Designing a nanobody against a YhbY family RNA-binding protein

The target is a YhbY family RNA-binding protein from the DPANN group, possibly a single domain of it: MNMKTEEIKKLKSRARLMEPIVRIGKNGLTDSAILQVKKMINKKKLVKVKFLRSFIESNDRKAAAKQLAEATNSELIDQVGFVAVLYKR

The starting nanobody, numbered sequentially along its chain, is: QVQLVESGGGLVQAGGSLRLSCAASGSISRFNLMGWYRQAPGKQREVVATSFSSGTTNYADSVKGRFTISRDNDKNTVDLQMNNLKPEDTADYYCRAADFRGIDSILSYWGQGTQVTVSS

Predicted structure:
Amino acid sequence: MNMKTEEIKKLKSRARLMEPIVRIGKNGLTDSAILQVKKMINKKKLVKVKFLRSFIESNDRKAAAKQLAEATNSELIDQVGFVAVLYKR
Amino acid sequence: QVQLVESGGGLVQAGGSLRLSCAASGSISRFNLMGWYRQAPGKQREVVATSFSSGTTNYADSVKGRFTISRDNDKNTVDLQMNNLKPEDTADYYCRAADFRGIDSILSYWGQGTQVTVSS
């Protein structure tokens, strides 16, 4: 089911002021990083993840954001620059 | 339990191609992720390519544009087409199947690996 445009706009607005809860570095989307994000998103529902320079030098951040959303059973709300915003209803 | 068997490795000259195949003993459709990883001597194992059940794929930057991962749920295989191979692609290549549905756990199966050697 696709989220409505209004719902997405509200989530992006909420996320604008949030700090990243997980930073993804040179080791990439490791099991431990995915598990950490899963734990936080199940608790907080809306989370922000930052890709560090060491990660984006060798990885496609847009693809990685989509994979992270699928791995954590969440929706990718936004991906701008080095940041991905994930939501689980 | 699922067993994964890799094949297709070997010796190839730089610029050449190889197709790796990973055959699963059961249905791969239940796994959120199928992926290929590699480990060169003296280095840590690294991700090469991953394919999520939604169709999303990701590639290490060093192989992007040269390697393609594909799934076949009917044959229970996941393949890695490797083109324009370089000596730095020399490594043991491992197939992985992972299920992330557990809240605090990941169920993961690995193959035993297949060797790829790229000579200059």

Every structure and outcome here is computed, and none comes from a binding measurement.

Round 1. The binder's Gly102, in CDR3, hydrogen bonds through its backbone to the target's Lys38. What does Gly102Ser do?

Prediction: Binding is expected to stay about the same. Ser102 keeps the bond, which needs no particular side chain, and binder Ile103 now meets target Asn42. The starting sequence remains the working design.

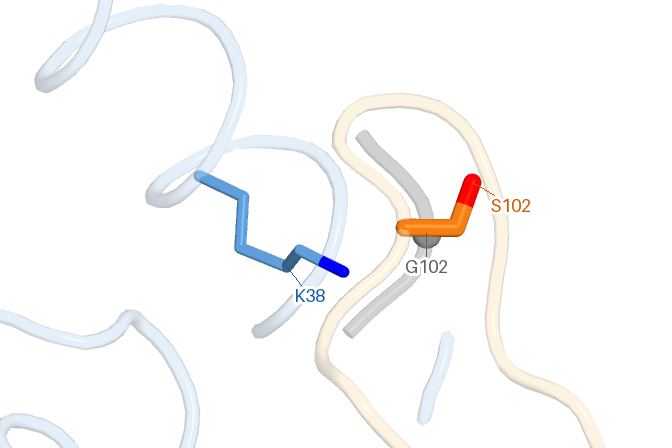
Gly102Ser beside Lys38, with the old side chain in gray, the new one in orange and target residues in blue. Only one of the repeated predictions is pictured each time, with dashes for its possible hydrogen bonds; the discussion ignores those that don't recur across predictions.

Round 2. Arg96, in the binder's CDR3, forms a salt bridge with the target's Asp31. How does Arg96Ser fare?

Prediction: The computed effect is roughly neutral, though the variant's placement on the target is uncertain. Serine cannot form a salt bridge, so this one may be dispensable in the starting design. Arg96 stays.

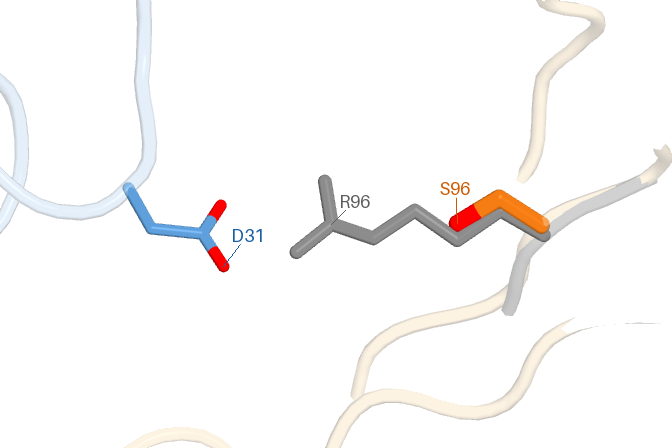
Arg96Ser near target Asp31, overlaid on the earlier pose.

Round 3. In CDR2, the binder's Phe52 lies against target Gln67 and Glu70, while Arg96 pairs with target Asp31. What follows from Phe52Ser/Arg96Lys?

Prediction: Predicted binding is weaker, and no reliable pose emerges. Since position 96 tolerated serine, the missing ring is the likelier cause, but the two replacements are not separated. Neither is kept.

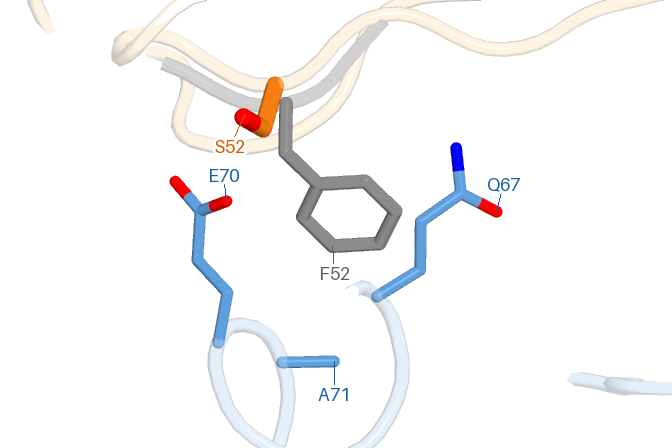
Phe52Ser with target Gln67, Glu70 and Ala71, overlaid on the earlier pose.

Round 4. What happens with Phe52Gln alone, at the binder position resting on target Gln67 and Glu70?

Prediction: The replacement is computed to be unfavorable, again without a dependable pose, and Phe52 stays. A flexible polar side chain probably cannot cover this helix surface as a flat, hydrophobic ring does.

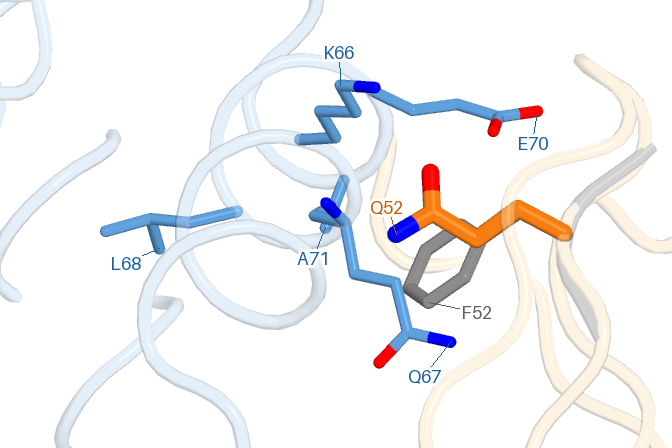
Phe52Gln near target Lys66, Gln67 and Glu70, overlaid on the earlier pose.

Round 5. The binder's Ser54, in CDR2, hydrogen bonds to target Glu70. Its Phe100, in CDR3, covers target Ile34 and Ala71, and the backbones of Phe100 and Gly102 both bond to target Lys38. What does Ser54Leu/Phe100Tyr/Gly102Arg do?

Prediction: The trio is predicted to boost binding greatly and becomes the working design. The pose shifts, and Leu54 lies along target Lys66, Gln67 and Glu70, with a backbone bond to Gln67. Tyr100 keeps the old contacts and adds a hydrogen bond to target Asp31, while Arg102 retains the Lys38 bond. Elsewhere, binder Phe52 reaches target Leu29 and Ile34, and binder Asn32 bonds to Glu70 as Ser53 loses its backbone bond there. Added nonpolar packing and the tyrosine hydroxyl are plausible contributors, but no single replacement can take the credit.

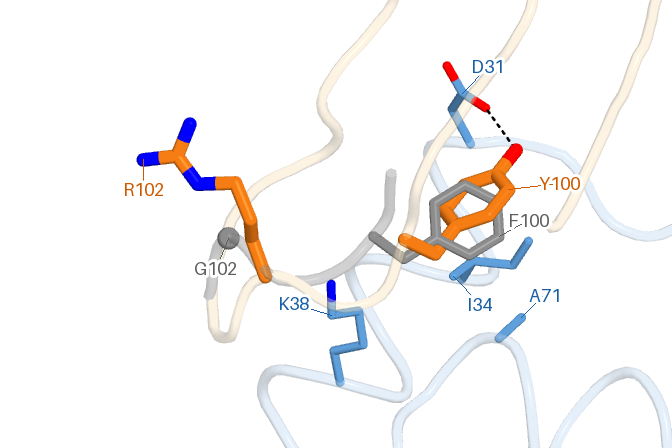
Phe100Tyr and Gly102Arg with target Asp31, Ile34, Lys38 and Ala71.

Round 6. The binder's Leu54 rests on target Lys66, Gln67 and Glu70. How does Leu54Asn compare?

Prediction: The predicted effect is strongly negative, so Leu54 stays. In a shifted pose, Asn54 contacts only Glu70, and binder Phe52 leaves target Leu29 and Ile34. Leucine probably suits the hydrocarbon stems of these polar target side chains and steadies the neighboring contacts.

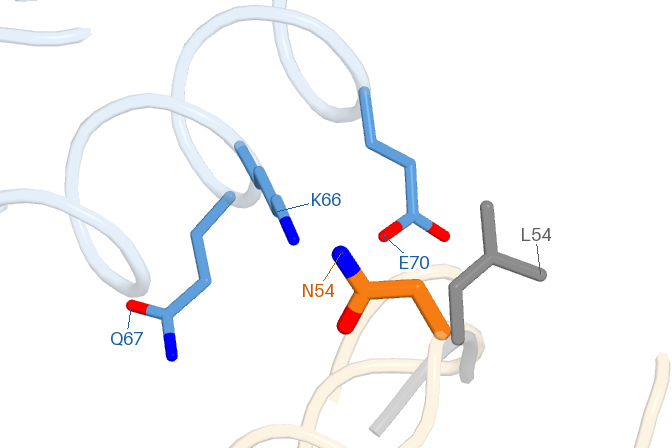
Leu54Asn with target Lys66, Gln67 and Glu70, the old binder overlaid on the new pose.

Round 7. The binder's Ser29, in CDR1, has no consistent target contact, and its Thr57, in CDR2, makes a backbone bond to target Asn59. What comes of Ser29Phe/Thr57Gln?

Prediction: The pair is expected to help and joins the working design. Phe29 makes no lasting contact either, and Gln57 keeps the same bond, so the contacts do not explain the gain.

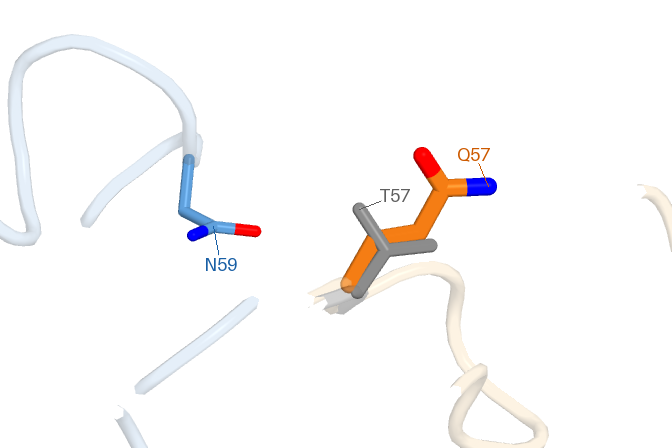
Thr57Gln beside target Asn59.

Round 8. In the binder's CDR3, Ser105 grazes target Leu35 and Lys38, and Ile106 sits against target Asp31 and Leu35. What does Ser105Arg/Ile106Thr do?

Prediction: Predicted binding is much weaker, with no trustworthy pose, and the pair is dropped. Arginine may crowd or repel Lys38, and threonine offers Leu35 less hydrophobic surface. Either could be responsible.

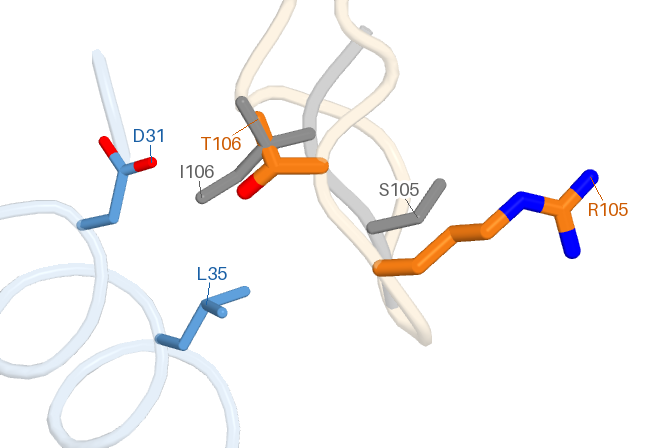
Ser105Arg and Ile106Thr with target Asp31 and Leu35.

Round 9. The binder's Gln57 bonds to target Asn59 through its backbone. What is the effect of Gln57Thr?

Prediction: Essentially no change in binding is computed, and the working design keeps Gln57. Threonine makes the same bond. This suggests that the gain in round 7 came from Phe29, by some route other than steady contact.

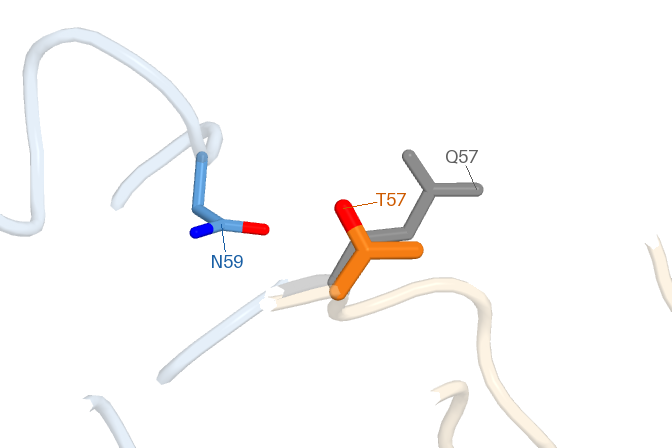
Gln57Thr beside target Asn59.

Round 10. The binder's Phe52 touches target Leu29, Ile34 and Gln67, and its Leu54 touches Lys66, Gln67 and Glu70. Its Tyr100 engages Asp31, Ile34, Lys38 and Ala71. How does Phe52Val/Leu54Gly/Tyr100Leu fare?

Prediction: The set is predicted to diminish binding sharply and is discarded. The nanobody sits differently, with Val52 on target Asp31 and Ile34, and Gly54 just brushing Asp31. Leu100 moves to target Leu29 and Gln67, bonding backbone to backbone with Leu29. Shrinking three side chains together probably removes the shape that held the earlier pose.

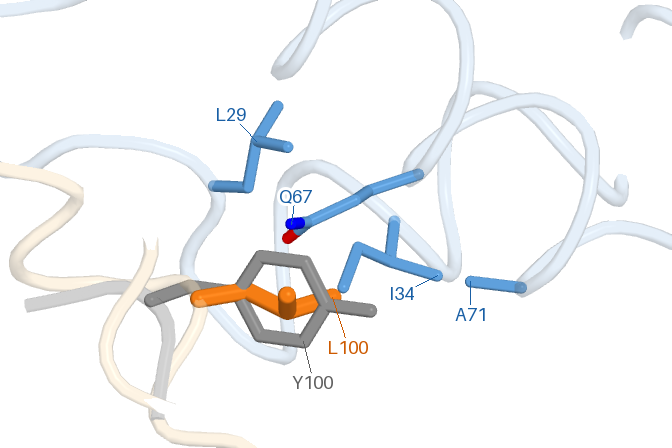
Tyr100Leu with target Leu29, Ile34, Gln67 and Ala71, the old binder overlaid on the new pose.

Round 11. The binder's Asn32, in CDR1, hydrogen bonds to target Glu70, and its Tyr100 bonds to target Asp31 and Lys38 while covering Ile34 and Ala71. What follows from Asn32Tyr/Tyr100Gln?

Prediction: The pair is expected to hurt considerably and is not kept. Tyr32 finds no stable partner. Gln100 holds the other contacts but loses Asp31, and binder Phe52 slips off Ile34. New contacts from binder Ser53, Asn58 and Arg101 apparently do not compensate, and either replacement may be to blame.

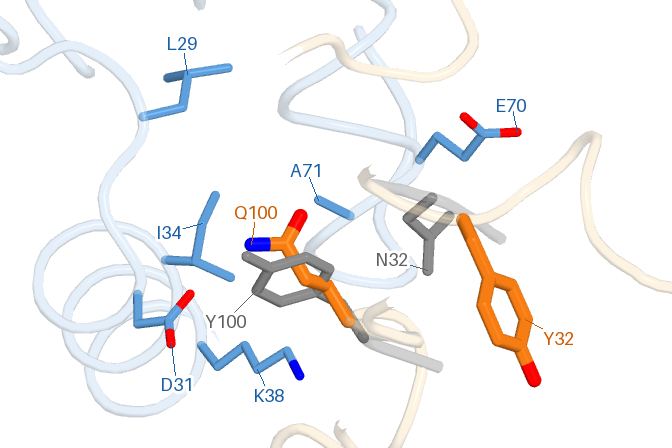
Asn32Tyr and Tyr100Gln with target Asp31, Ile34, Lys38, Glu70 and Ala71.

Round 12. The binder's Ile106 lies against target Asp31 and Leu35. What does Ile106Leu do?

Prediction: Predicted binding is stronger, and Leu106 enters the working design. It touches the same two residues. Binder Tyr100 now also packs against Asp31, Asn32 meets target Ala71, and Ser53 gains a hydrogen bond to target Gln67, although Leu54 leaves Glu70. Leucine branches farther from the backbone than isoleucine, which may let the surrounding residues settle more closely.

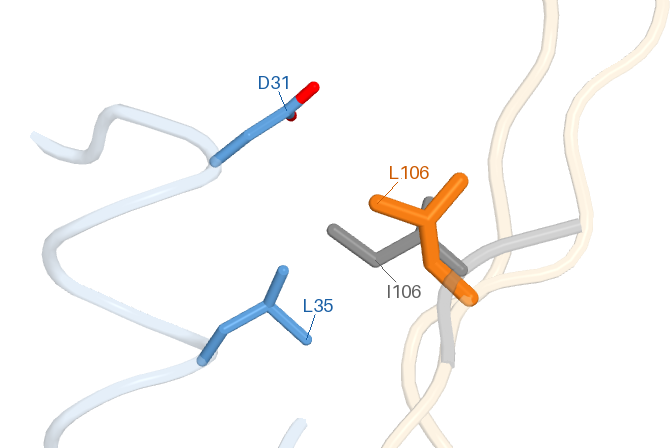
Ile106Leu with target Asp31 and Leu35.

Round 13. The binder's Leu54 rests on target Lys66 and Gln67, and its Thr56, also in CDR2, on Leu29 and Phe55. Its Tyr100 engages Asp31, Ile34, Lys38 and Ala71. What comes of Leu54Ser/Thr56Ser/Tyr100Leu?

Prediction: The combination is computed to be highly unfavorable and is set aside. Its pose is uncertain. All three side chains lose nonpolar surface, a likely cause, though their shares are unknown.

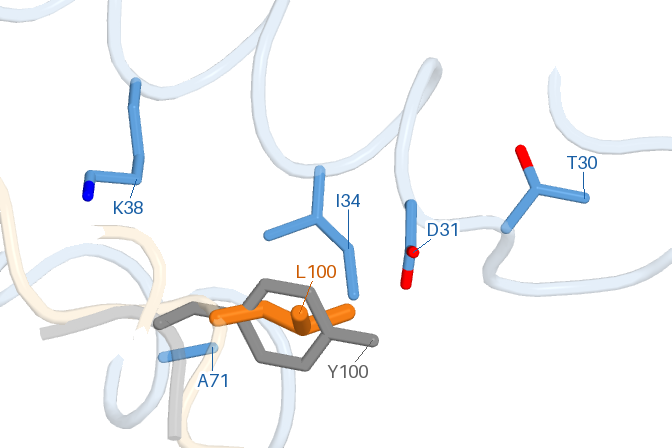
Tyr100Leu near target Asp31, Ile34, Lys38 and Ala71, overlaid on the earlier pose.

Round 14. The binder's Leu54 lies on target Lys66 and Gln67, near Glu70. How does Leu54Arg fare?

Prediction: A large drop in binding is predicted, with no well-defined pose, and Leu54 stays. Arginine could in principle pair with Glu70, but it also brings positive charge near Lys66. Together with the asparagine result, this suggests that the site prefers a nonpolar side chain.

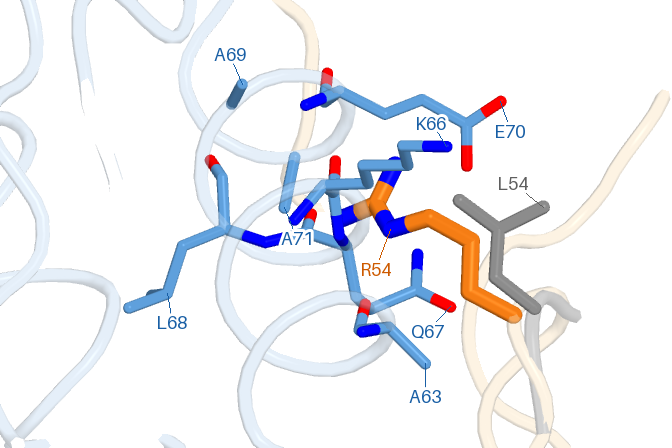
Leu54Arg near target Lys66, Gln67 and Glu70, overlaid on the earlier pose.

Round 15. The binder's Tyr100 packs against target Asp31, Ile34 and Ala71 and bonds to Asp31 and Lys38. What does Tyr100Leu do by itself?

Prediction: The predicted effect is strongly negative, and tyrosine is retained. Leu100 keeps only Ala71 and the backbone bond to Lys38. Binder Asn32 loses Ala71 and Ser105 loses its own Lys38 bond, while Asn58 picks up target Gly28. Hydrophobicity alone seems insufficient without the ring's reach and the hydroxyl. This replacement could account for much of the loss in rounds 10 and 13.

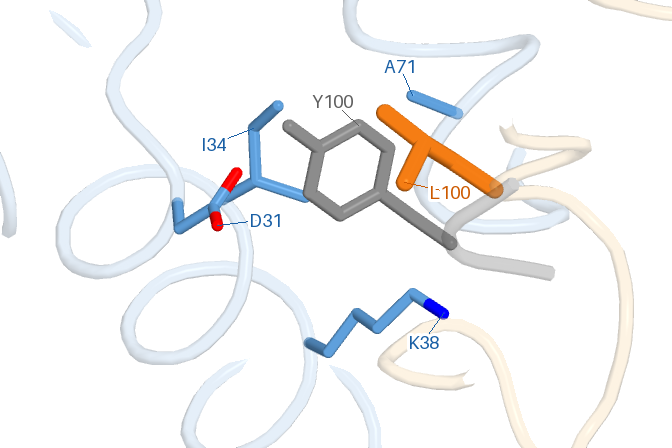
Tyr100Leu with target Asp31, Ile34, Lys38 and Ala71.

Round 16. What about Tyr100Glu, at the binder position spanning target Asp31, Ile34, Lys38 and Ala71?

Prediction: It is expected to hurt badly, yields no convincing pose and is dropped. Glutamate probably puts unwelcome negative charge near target Asp31 and Glu70, while giving up the ring's packing.

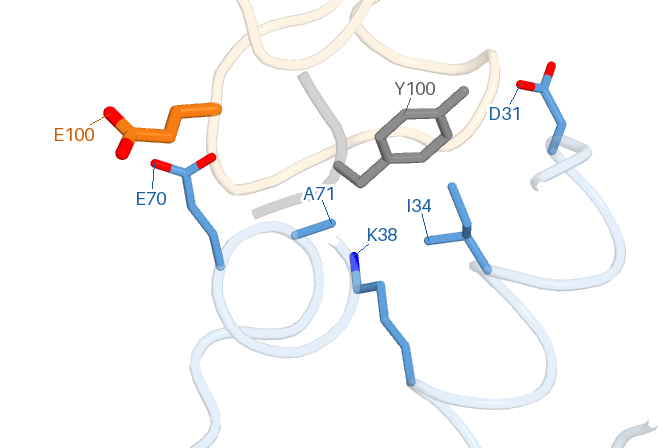
Tyr100Glu near target Asp31, Ile34, Lys38, Glu70 and Ala71, overlaid on the earlier pose.

Round 17. How does Tyr100Ser change the binder's hold on target Asp31, Ile34, Lys38 and Ala71?

Prediction: Predicted binding is weaker, though less so than with leucine or glutamate, and Tyr100 stays. Ser100 loses Asp31 but keeps Ile34, Ala71 and the Lys38 bond. Binder Asn32, Ser53 and Arg101 each lose a contact, while Asn58 gains one. A new hydrogen bond from Ser100 to the backbone of target Ala71 may soften the loss.

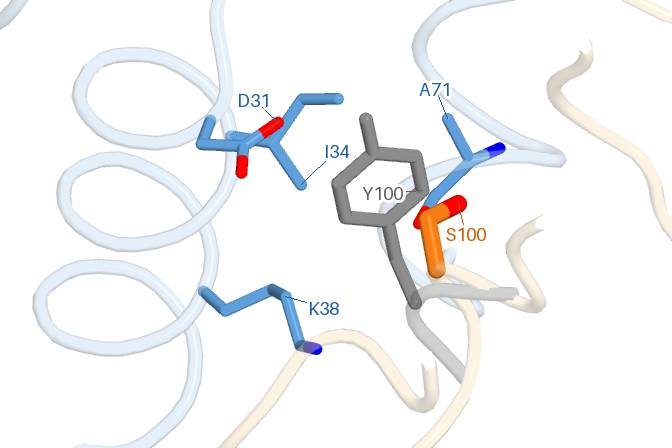
Tyr100Ser with target Asp31, Ile34, Lys38 and Ala71.

The best design overall is the one from round 12, carrying Ser29Phe/Ser54Leu/Thr57Gln/Phe100Tyr/Gly102Arg/Ile106Leu. Its interface is modelled with confidence, and its predicted binding is far stronger than at the start. Its sequence is: QVQLVESGGGLVQAGGSLRLSCAASGSIFRFNLMGWYRQAPGKQREVVATSFSLGTQNYADSVKGRFTISRDNDKNTVDLQMNNLKPEDTADYYCRAADYRRIDSLLSYWGQGTQVTVSS

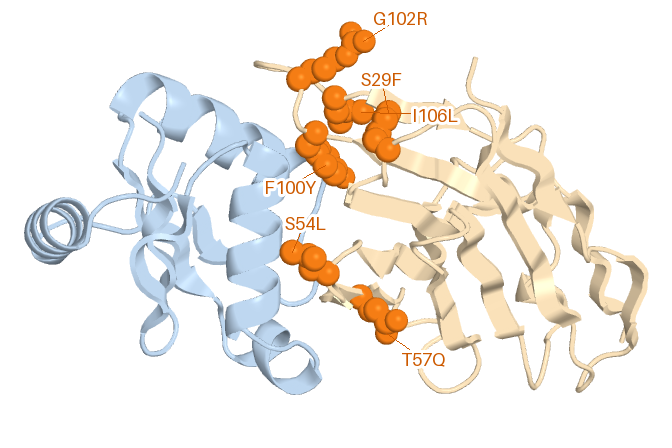
The final complex, with the target in pale blue, the binder in pale orange and side chains that differ from the start as orange spheres.

The predictions favor a binder that grips the target's helices with CDR2 and CDR3. In CDR3, they favor tyrosine at position 100, whose ring covers target Ile34 and Ala71 and whose hydroxyl can reach Asp31, and leucine at 106 against target Leu35. In CDR2, they favor an aromatic ring at 52 against target Leu29, Ile34 and Gln67, and a nonpolar leucine at 54 along Lys66 and Gln67.

Around this core, binder Ser53 bonds to target Gln67 and Glu70, Thr56 lies on Leu29 and Phe55, and Arg96 and framework Asp61 form salt bridges with Asp31 and Lys26, respectively. Binder positions 57 and 102 bond through their backbones and appear more tolerant, while Phe29 seems to help for reasons the contacts do not show. The predictions argue against glutamine at 52, asparagine or arginine at 54, and leucine, glutamate or serine at 100, as well as arginine at 105 combined with threonine at 106.